Designing a minibinder for a Rufibacter NuiA-like protein

A phenylalanine near the start of the target chain offers its ring to several of the starting binder's helices at once. The target is the sugar-non-specific nuclease inhibitor NuiA-like protein from Rufibacter, and the binder is a helical miniprotein of 66 residues.

Target sequence: MVLPAKHFFIVIENIESYMDTPNADKEQIMVKLEELTKDLYFISESDYPLEPITVAVDKSGDLSYEELRSIAGQAADASVEVVELTYFLRNMVKVPPETDPKQRETAFRFQTLQDFMLKSLSDVKVYRIGKVEIIALALGIAPSSECIGFKTKVIET

Starting binder: MEELKEFLEKLAELYPEELEETEGLSKEEQYEVFYEMIMRYAEENENPDYVLMYDAQKVLEKEFLQ

This is the structural model for those sequences.
């Protein structure tokens, strides 16, 4: 007698063949971020893709507002607002009752991205740089001591 | 790896009726049942591990959506 869902249990028994070999912390985090952000858009007045980024930090491990503005390509005096990742993504992770599979899948991807960043990185922050056309840099500190995360654009009028 | 295997085994224990529903379905249809199992798990658990859910989705995709 063949059990229902035989191939589901084949996956379990052969789980290693479906997974990648462990790598260095930085490369593993970046590969995962590229996967998680692929074709993912932050939804605001206009939608913009999430781009994974790395930022080298100085010896103190701190990013100055001047460095953040430069990375964002914003003016030298652009405003900088710092928020928590959970606050930044609050409207992306919400799923209204089951009416649209695409919206549900998108929320799942954002929930996975949020969980991954909070689990894999320390001191995660989102730097919202500028007004109206805001560049958001969501960054945390990897075990390698580099800042890793994503960049996107937010339009708020 | 051991966490992902345990998670998939837990899904099979929690939702045996959905596994039975896959009898006679195409691989693509079976994958959709498994995807809904994973989403149902998230709805029924207070703090689901979304990375494990995502990894489960991806290993099942490799087998069922070639």
């Amino acid at each position: 007698m063949v059990l229902p869902a035989k191939h589901f249990f084949i996956v379990i028994e052969n789980i290693e063949s479906y997974m990648d070999t462990p790598n260095a912390d930085k490369e593993q985090i970046m590969v995962k971020l590229e996967e998680l952000t692929k074709d993912l858009y932050f939804i605001s007045e206009s939608d913009y893709p999430l781009e994974p980024i790395t930022v080298a930090v100085d010896k103190s491990g701190d990013l100055s507002y001047e460095e953040l503005r430069s990375i964002a390509g914003q003016a030298a005096d652009a405003s900088v607002e710092v928020v928590e990742l959970t606050y930044f993504l609050r409207n992306m992770v919400k799923v209204p009752p089951e009416t649209d599979p695409k919206q549900r899948e998108t929320a799942f991807r954002f929930q996975t991205l949020q969980d991954f960043m909070l689990k894999s990185l320390s001191d995660v922050k989102v730097y919202r740089i500028g007004k109206v056309e805001i560049i958001a840099l969501a960054l945390g500190i990897a075990p390698s001591s580099e800042c890793i995360g994503f960049k996107t654009k937010v339009i708020e009028t | 790896m051991e966490e992902l295997k345990e998670f998939l085994e837990k899904l099979a224990e929690l939702y045996p009726e959905e596994l039975e529903e896959t009898e006679g379905l195409s691989k693509e249809e079976q994958y959709e049942v498994f995807y809904e199992m994973i989403m149902r798990y998230a709805e029924e658990n207070e703090n689901p591990d979304y990375v494990l859910m995502y990894d489960a989705q991806k290993v099942l995709e490799k087998e069922f959506l070639q």

All structures here, and all verdicts on whether binding strengthens, weakens or holds steady, are computed rather than measured. Each round applies one or more swaps to the binder, working from the best design so far and comparing the result with it.

Problem 1. Binder L8 touches target F8 and I12, A12 touches target F9, and L60 touches target F8 and V11. What follows from L8→Q, A12→E and L60→I?

Solution. Predicted binding is about the same, and the starting design stays. The binder shifts: Q8 and E12 hydrogen-bond to target H7, while I60 meets target F8 and F9. These bonds may offset the contacts that binder M1 and L4 lose with target M19.

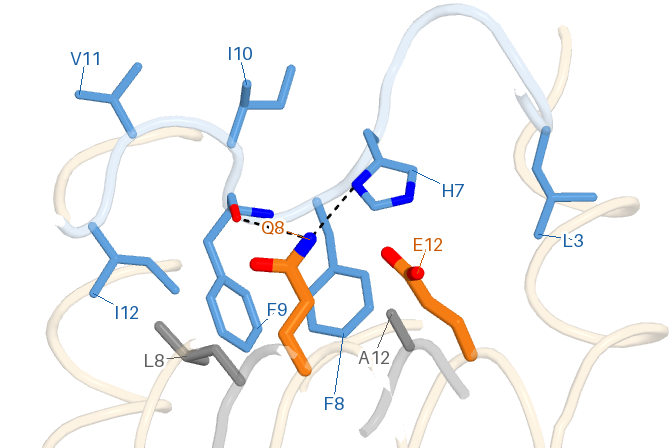
L8→Q and A12→E near target H7, F8, F9 and I12, with old side chains gray, new ones orange and target residues blue. Here and below, any dashes link polar atoms that lie close in one sampled model; the text goes by what most predictions agree on, which may be fewer bonds.

Problem 2. Binder A12 rests on target F9, and L60 on target F8 and V11. Binder D49 pairs with target K119 but lies near the like-charged D115. How do A12→Q, D49→H and L60→W fare?

Solution. They come out behind in the prediction and are dropped. Q12 meets target F8, W60 adds target H7, and H49 only grazes its neighbors. The lost salt bridge may contribute, though no swap is isolated.

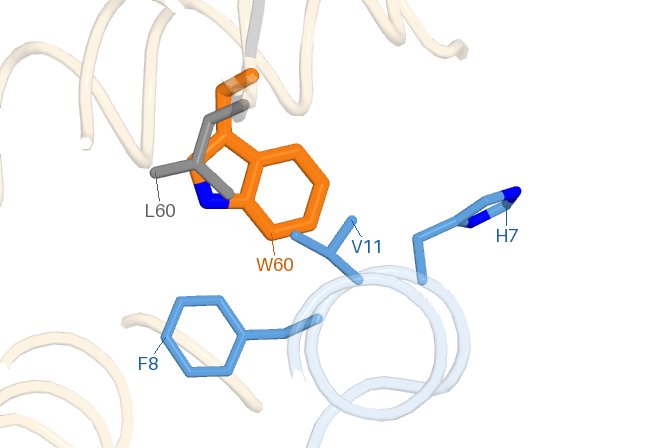
L60→W beside target H7, F8 and V11.

Problem 3. Binder Y50, in helix 4, lies against target F108, Q111, T112 and D115, with a backbone hydrogen bond to the last. What does Y50→R do alone?

Solution. The variant is predicted to bind far more weakly, so tyrosine stays. R50 hydrogen-bonds to target Q111 and forms a salt bridge with target D115, but leaves F108, and binder V51 and Y54 also lose contacts. The new polar bonds apparently cannot repay the lost packing.

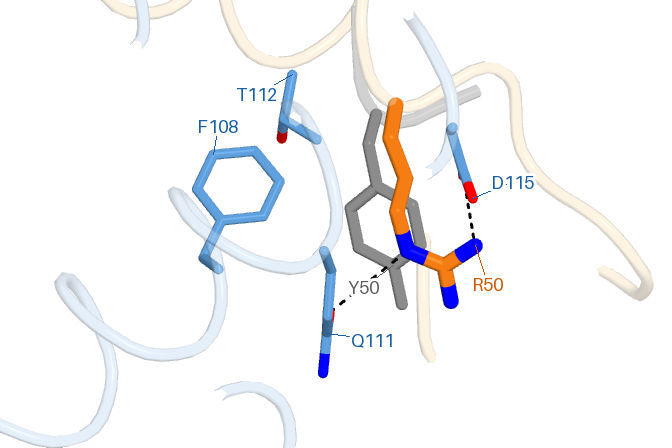
Y50→R among target F108, Q111, T112 and D115.

Problem 4. Binder M1 and L4 cover target I15 and M19, with M1 also reaching target E16. Binder E63 hydrogen-bonds to target H7 and Y18 and touches V11. What comes of M1→I, L4→W and E63→I?

Solution. The prediction is roughly level, and the swaps are not kept. I1 has no lasting contact, while W4 and I63 both meet target I15. Nonpolar packing there may balance the missing hydrogen bonds.

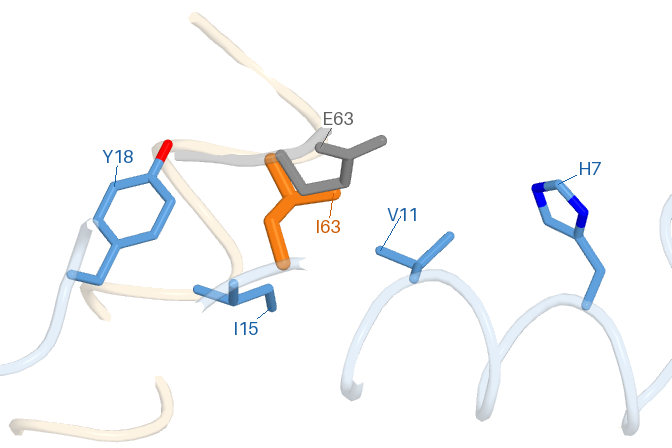
E63→I with target H7, V11, I15 and Y18.

Problem 5. Binder M1 touches target I15, E16 and M19, while Y50 sits on the patch around target F108. What happens with M1→S and Y50→R together?

Solution. Predicted binding weakens, and neither is retained. S1 hydrogen-bonds to target E16 and still touches M19. R50 again bonds to target Q111 and D115 while missing F108, which is probably the same liability as in round 3.

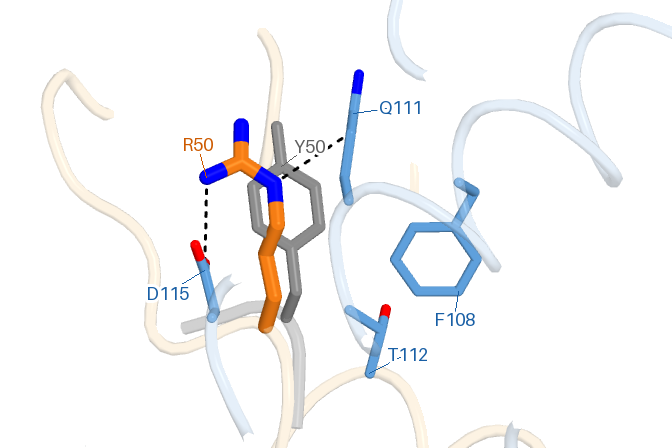
Y50→R facing target F108, Q111, T112 and D115.

Problem 6. Binder E36 forms a salt bridge with target R104, Q57 grazes target F108, and F64 contacts target H7 and F8. What is the effect of E36→Y, Q57→H and F64→L?

Solution. This set falls behind in the prediction and is discarded. H57 settles against target F108, but Y36 finds no stable partner and L64 keeps only target H7. Losing a charge pair and an aromatic contact plausibly outweighs the gain.

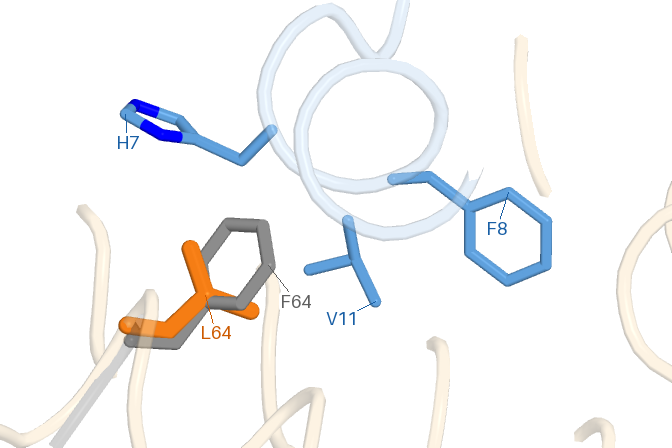
F64→L near target H7, F8 and V11.

Problem 7. Binder L4 lies on target I15 and M19, E9 on target I12, and M39 on target F108. Where do L4→M, E9→K and M39→A lead?

Solution. The design is predicted to bind more weakly and is set aside. M4 and K9 keep the old partners, but A39 loses target F108 and binder E36 loses its salt bridge. Shortening residue 39 is the likeliest cause, although it is not tested alone.

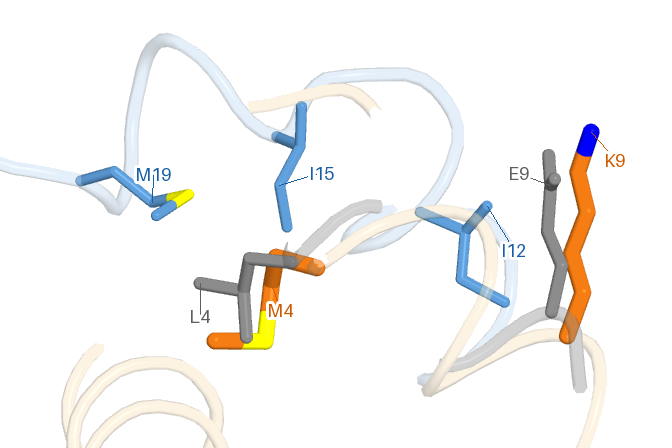
L4→M and E9→K along target I12, I15 and M19.

Problem 8. Binder F34, in helix 3, touches target A5 and F8. Does F34→Y change anything?

Solution. Modelled binding hardly moves, so phenylalanine stays. Y34 gives up target A5 but holds F8, suggesting that the contact between rings matters more.

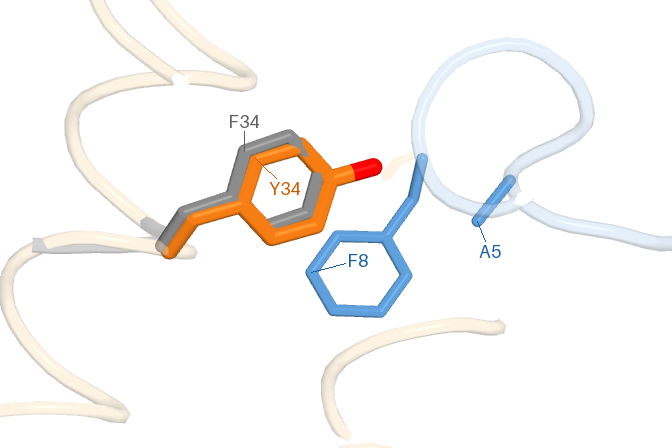
F34→Y beside target A5 and F8.

Problem 9. Binder L19 and F34 both meet target A5 and F8, and L19 also reaches target F9. What do L19→G and F34→D bring?

Solution. The pair comes out behind in the prediction and is dropped. G19 only brushes target A5, while D34 hydrogen-bonds to target H7 and still touches F8. Removing two large nonpolar side chains probably leaves the target's rings poorly covered, and glycine may also loosen helix 2.

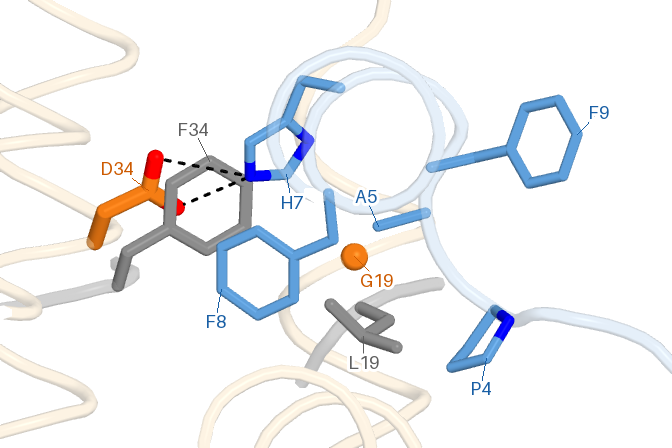
L19→G and F34→D around target P4, A5, H7, F8 and F9.

Problem 10. Binder M39 and Y50 share target F108. Binder Y54 touches target K32, E35, L36 and T112, hydrogen-bonding to E35. How do M39→L, Y50→R and Y54→F perform together?

Solution. The combination is predicted to bind more tightly and becomes the best design so far. L39 spans target R104, E105 and F108, F54 keeps target E35, L36 and T112, and binder E43 gains a salt bridge to target R104. Unlike in rounds 3 and 5, R50 retains target F108 while bonding to Q111 and D115. Its new neighbors may let arginine add polar bonds without sacrificing that packing, but no single swap can take the credit.

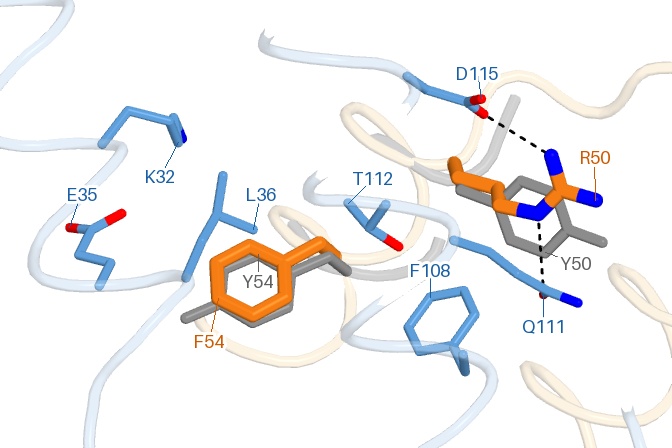
Y50→R and Y54→F with target K32, E35, L36, F108, Q111, T112 and D115.

Problem 11. With L39, R50 and F54 in place, binder F34 still touches target A5 and F8. What does F34→Y do here?

Solution. Again the prediction is essentially unchanged, and the swap is not adopted. Y34 holds target F8, while binder L60 and F64 shed contacts nearby. The hydroxyl seems to add little.

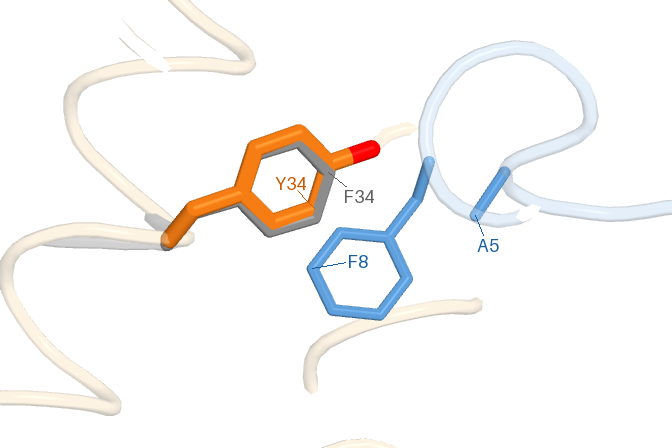
F34→Y next to target A5 and F8.

Problem 12. Binder E23, in a loop, has no consistent target contact, and F34 lies on target A5 and F8. What results from E23→F and F34→K?

Solution. Weaker binding is predicted, so both are discarded. F23 reaches target P4 and F8, while K34 touches target F8 and F9 and hydrogen-bonds to the F8 backbone. Binder L60, however, loses target F8 and V11. Taken with round 9, this hints that either charge at position 34 suits this nonpolar patch poorly.

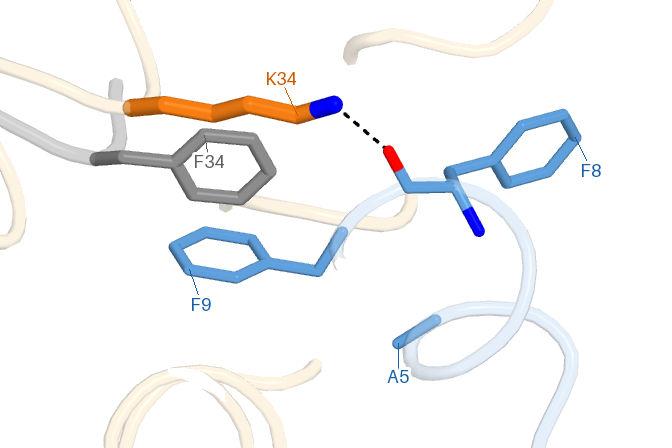
F34→K near target A5, F8 and F9.

Problem 13. Binder L39 spans target R104, E105 and F108, and F64 sits by target H7 and F8. How do L39→F and F64→Y compare?

Solution. They trail the best design so far in the prediction and are not kept. F39 loses target E105, and Y64 touches only target H7. Despite new hydrogen bonds to target E105, binder Y35 and A42 leave target F108, and binder E43 loses its salt bridge. A ring at 39 may be too bulky for its neighbors to stay seated.

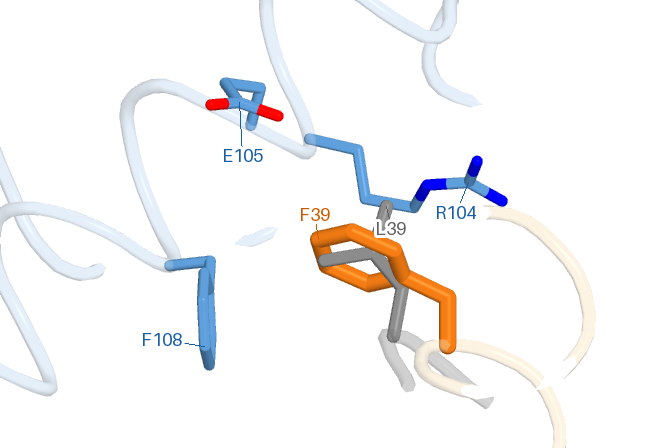
L39→F against target R104, E105 and F108.

Problem 14. Binder M1 now touches target I15 and E16, and F34 touches target A5 and F8. What follows from M1→S with F34→Y?

Solution. This pair comes out ahead in the prediction, and both swaps carry forward. S1 only skims target I15 and M19, and Y34 keeps target F8. Since F34→Y alone is neutral in round 11, serine appears to make the difference, at least alongside Y34. The contacts do not explain why.

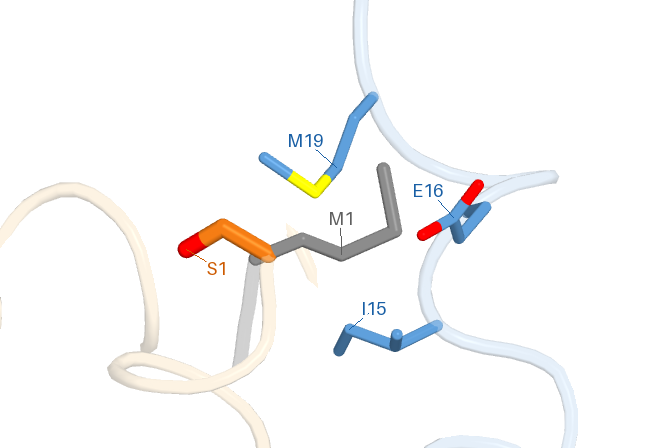
M1→S near target I15, E16 and M19.

Problem 15. Binder M53, in helix 4, leans on target F108. What does M53→A do?

Solution. The design is predicted to bind more tightly, and alanine is kept. A53 still touches target F108, and binder I38 now joins it, although binder K27 and E63 lose contacts with target H7. The smaller side chain may let the target's ring settle better between helices 3 and 4.

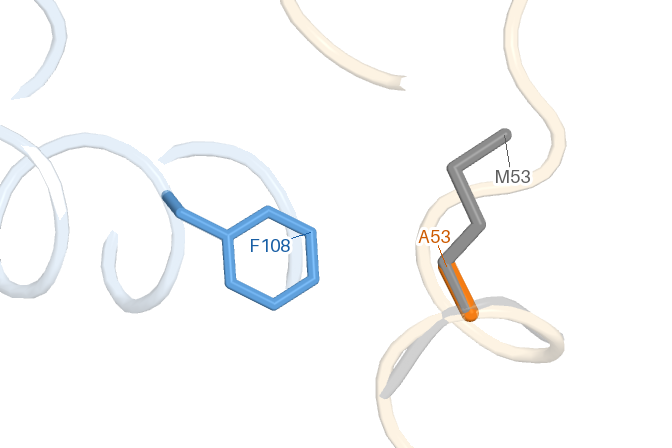
M53→A beside target F108.

Problem 16. Binder E9 lies against target I12, and E20 just brushes target P4. What comes of E9→Y and E20→K?

Solution. The prediction is close to a tie, and neither is adopted. Y9 touches target F9 as well as I12, while K20 has no lasting partner. The extra contact apparently adds little.

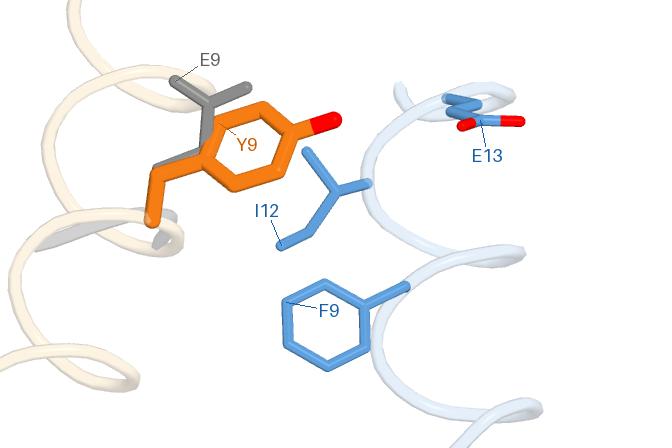
E9→Y with target F9, I12 and E13.

The best design overall is the one from round 15, carrying M1→S, F34→Y, M39→L, Y50→R, M53→A and Y54→F. It is predicted to bind far more tightly than the start, and its interface is modelled with confidence.

Final binder: SEELKEFLEKLAELYPEELEETEGLSKEEQYEVYYEMILRYAEENENPDRVLAFDAQKVLEKEFLQ

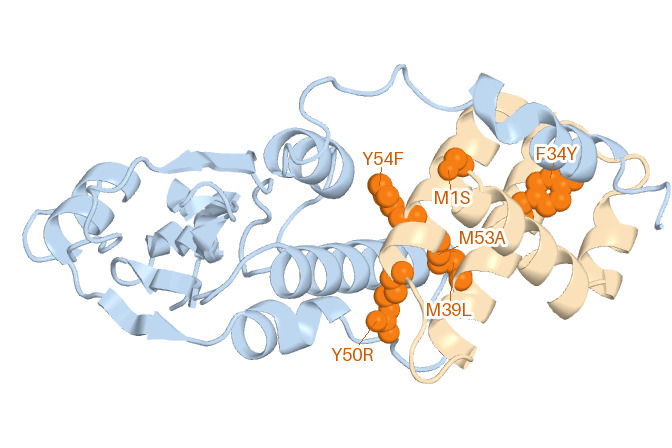
The final complex, with the target pale blue, the binder pale orange and side chains that differ from the start as orange spheres.

The predictions favor a binder that covers two nonpolar patches and places polar partners around their edges. At target F8, F9, I12 and I15, the favored design has leucines at binder positions 4, 8, 19 and 60 and an aromatic ring at 34, with a small serine at position 1. At target F108, it has leucine at 39, a small alanine at 53, and arginine at 50 together with phenylalanine at 54. Around the edges, binder E36 and E43 pair with target R104, R50 with target D115, D55 with target K32, and K62 with target D20.

The predictions disfavor arginine at 50 when it loses touch with target F108. On evidence from combined swaps only, they also disfavor alanine or phenylalanine at binder position 39, a charge at 34, glycine at 19, and giving up salt bridges to target R104. New hydrogen bonds alone are a poor guide here, since several designs gain them, lose packing on the target's phenylalanines, and are predicted to bind more weakly.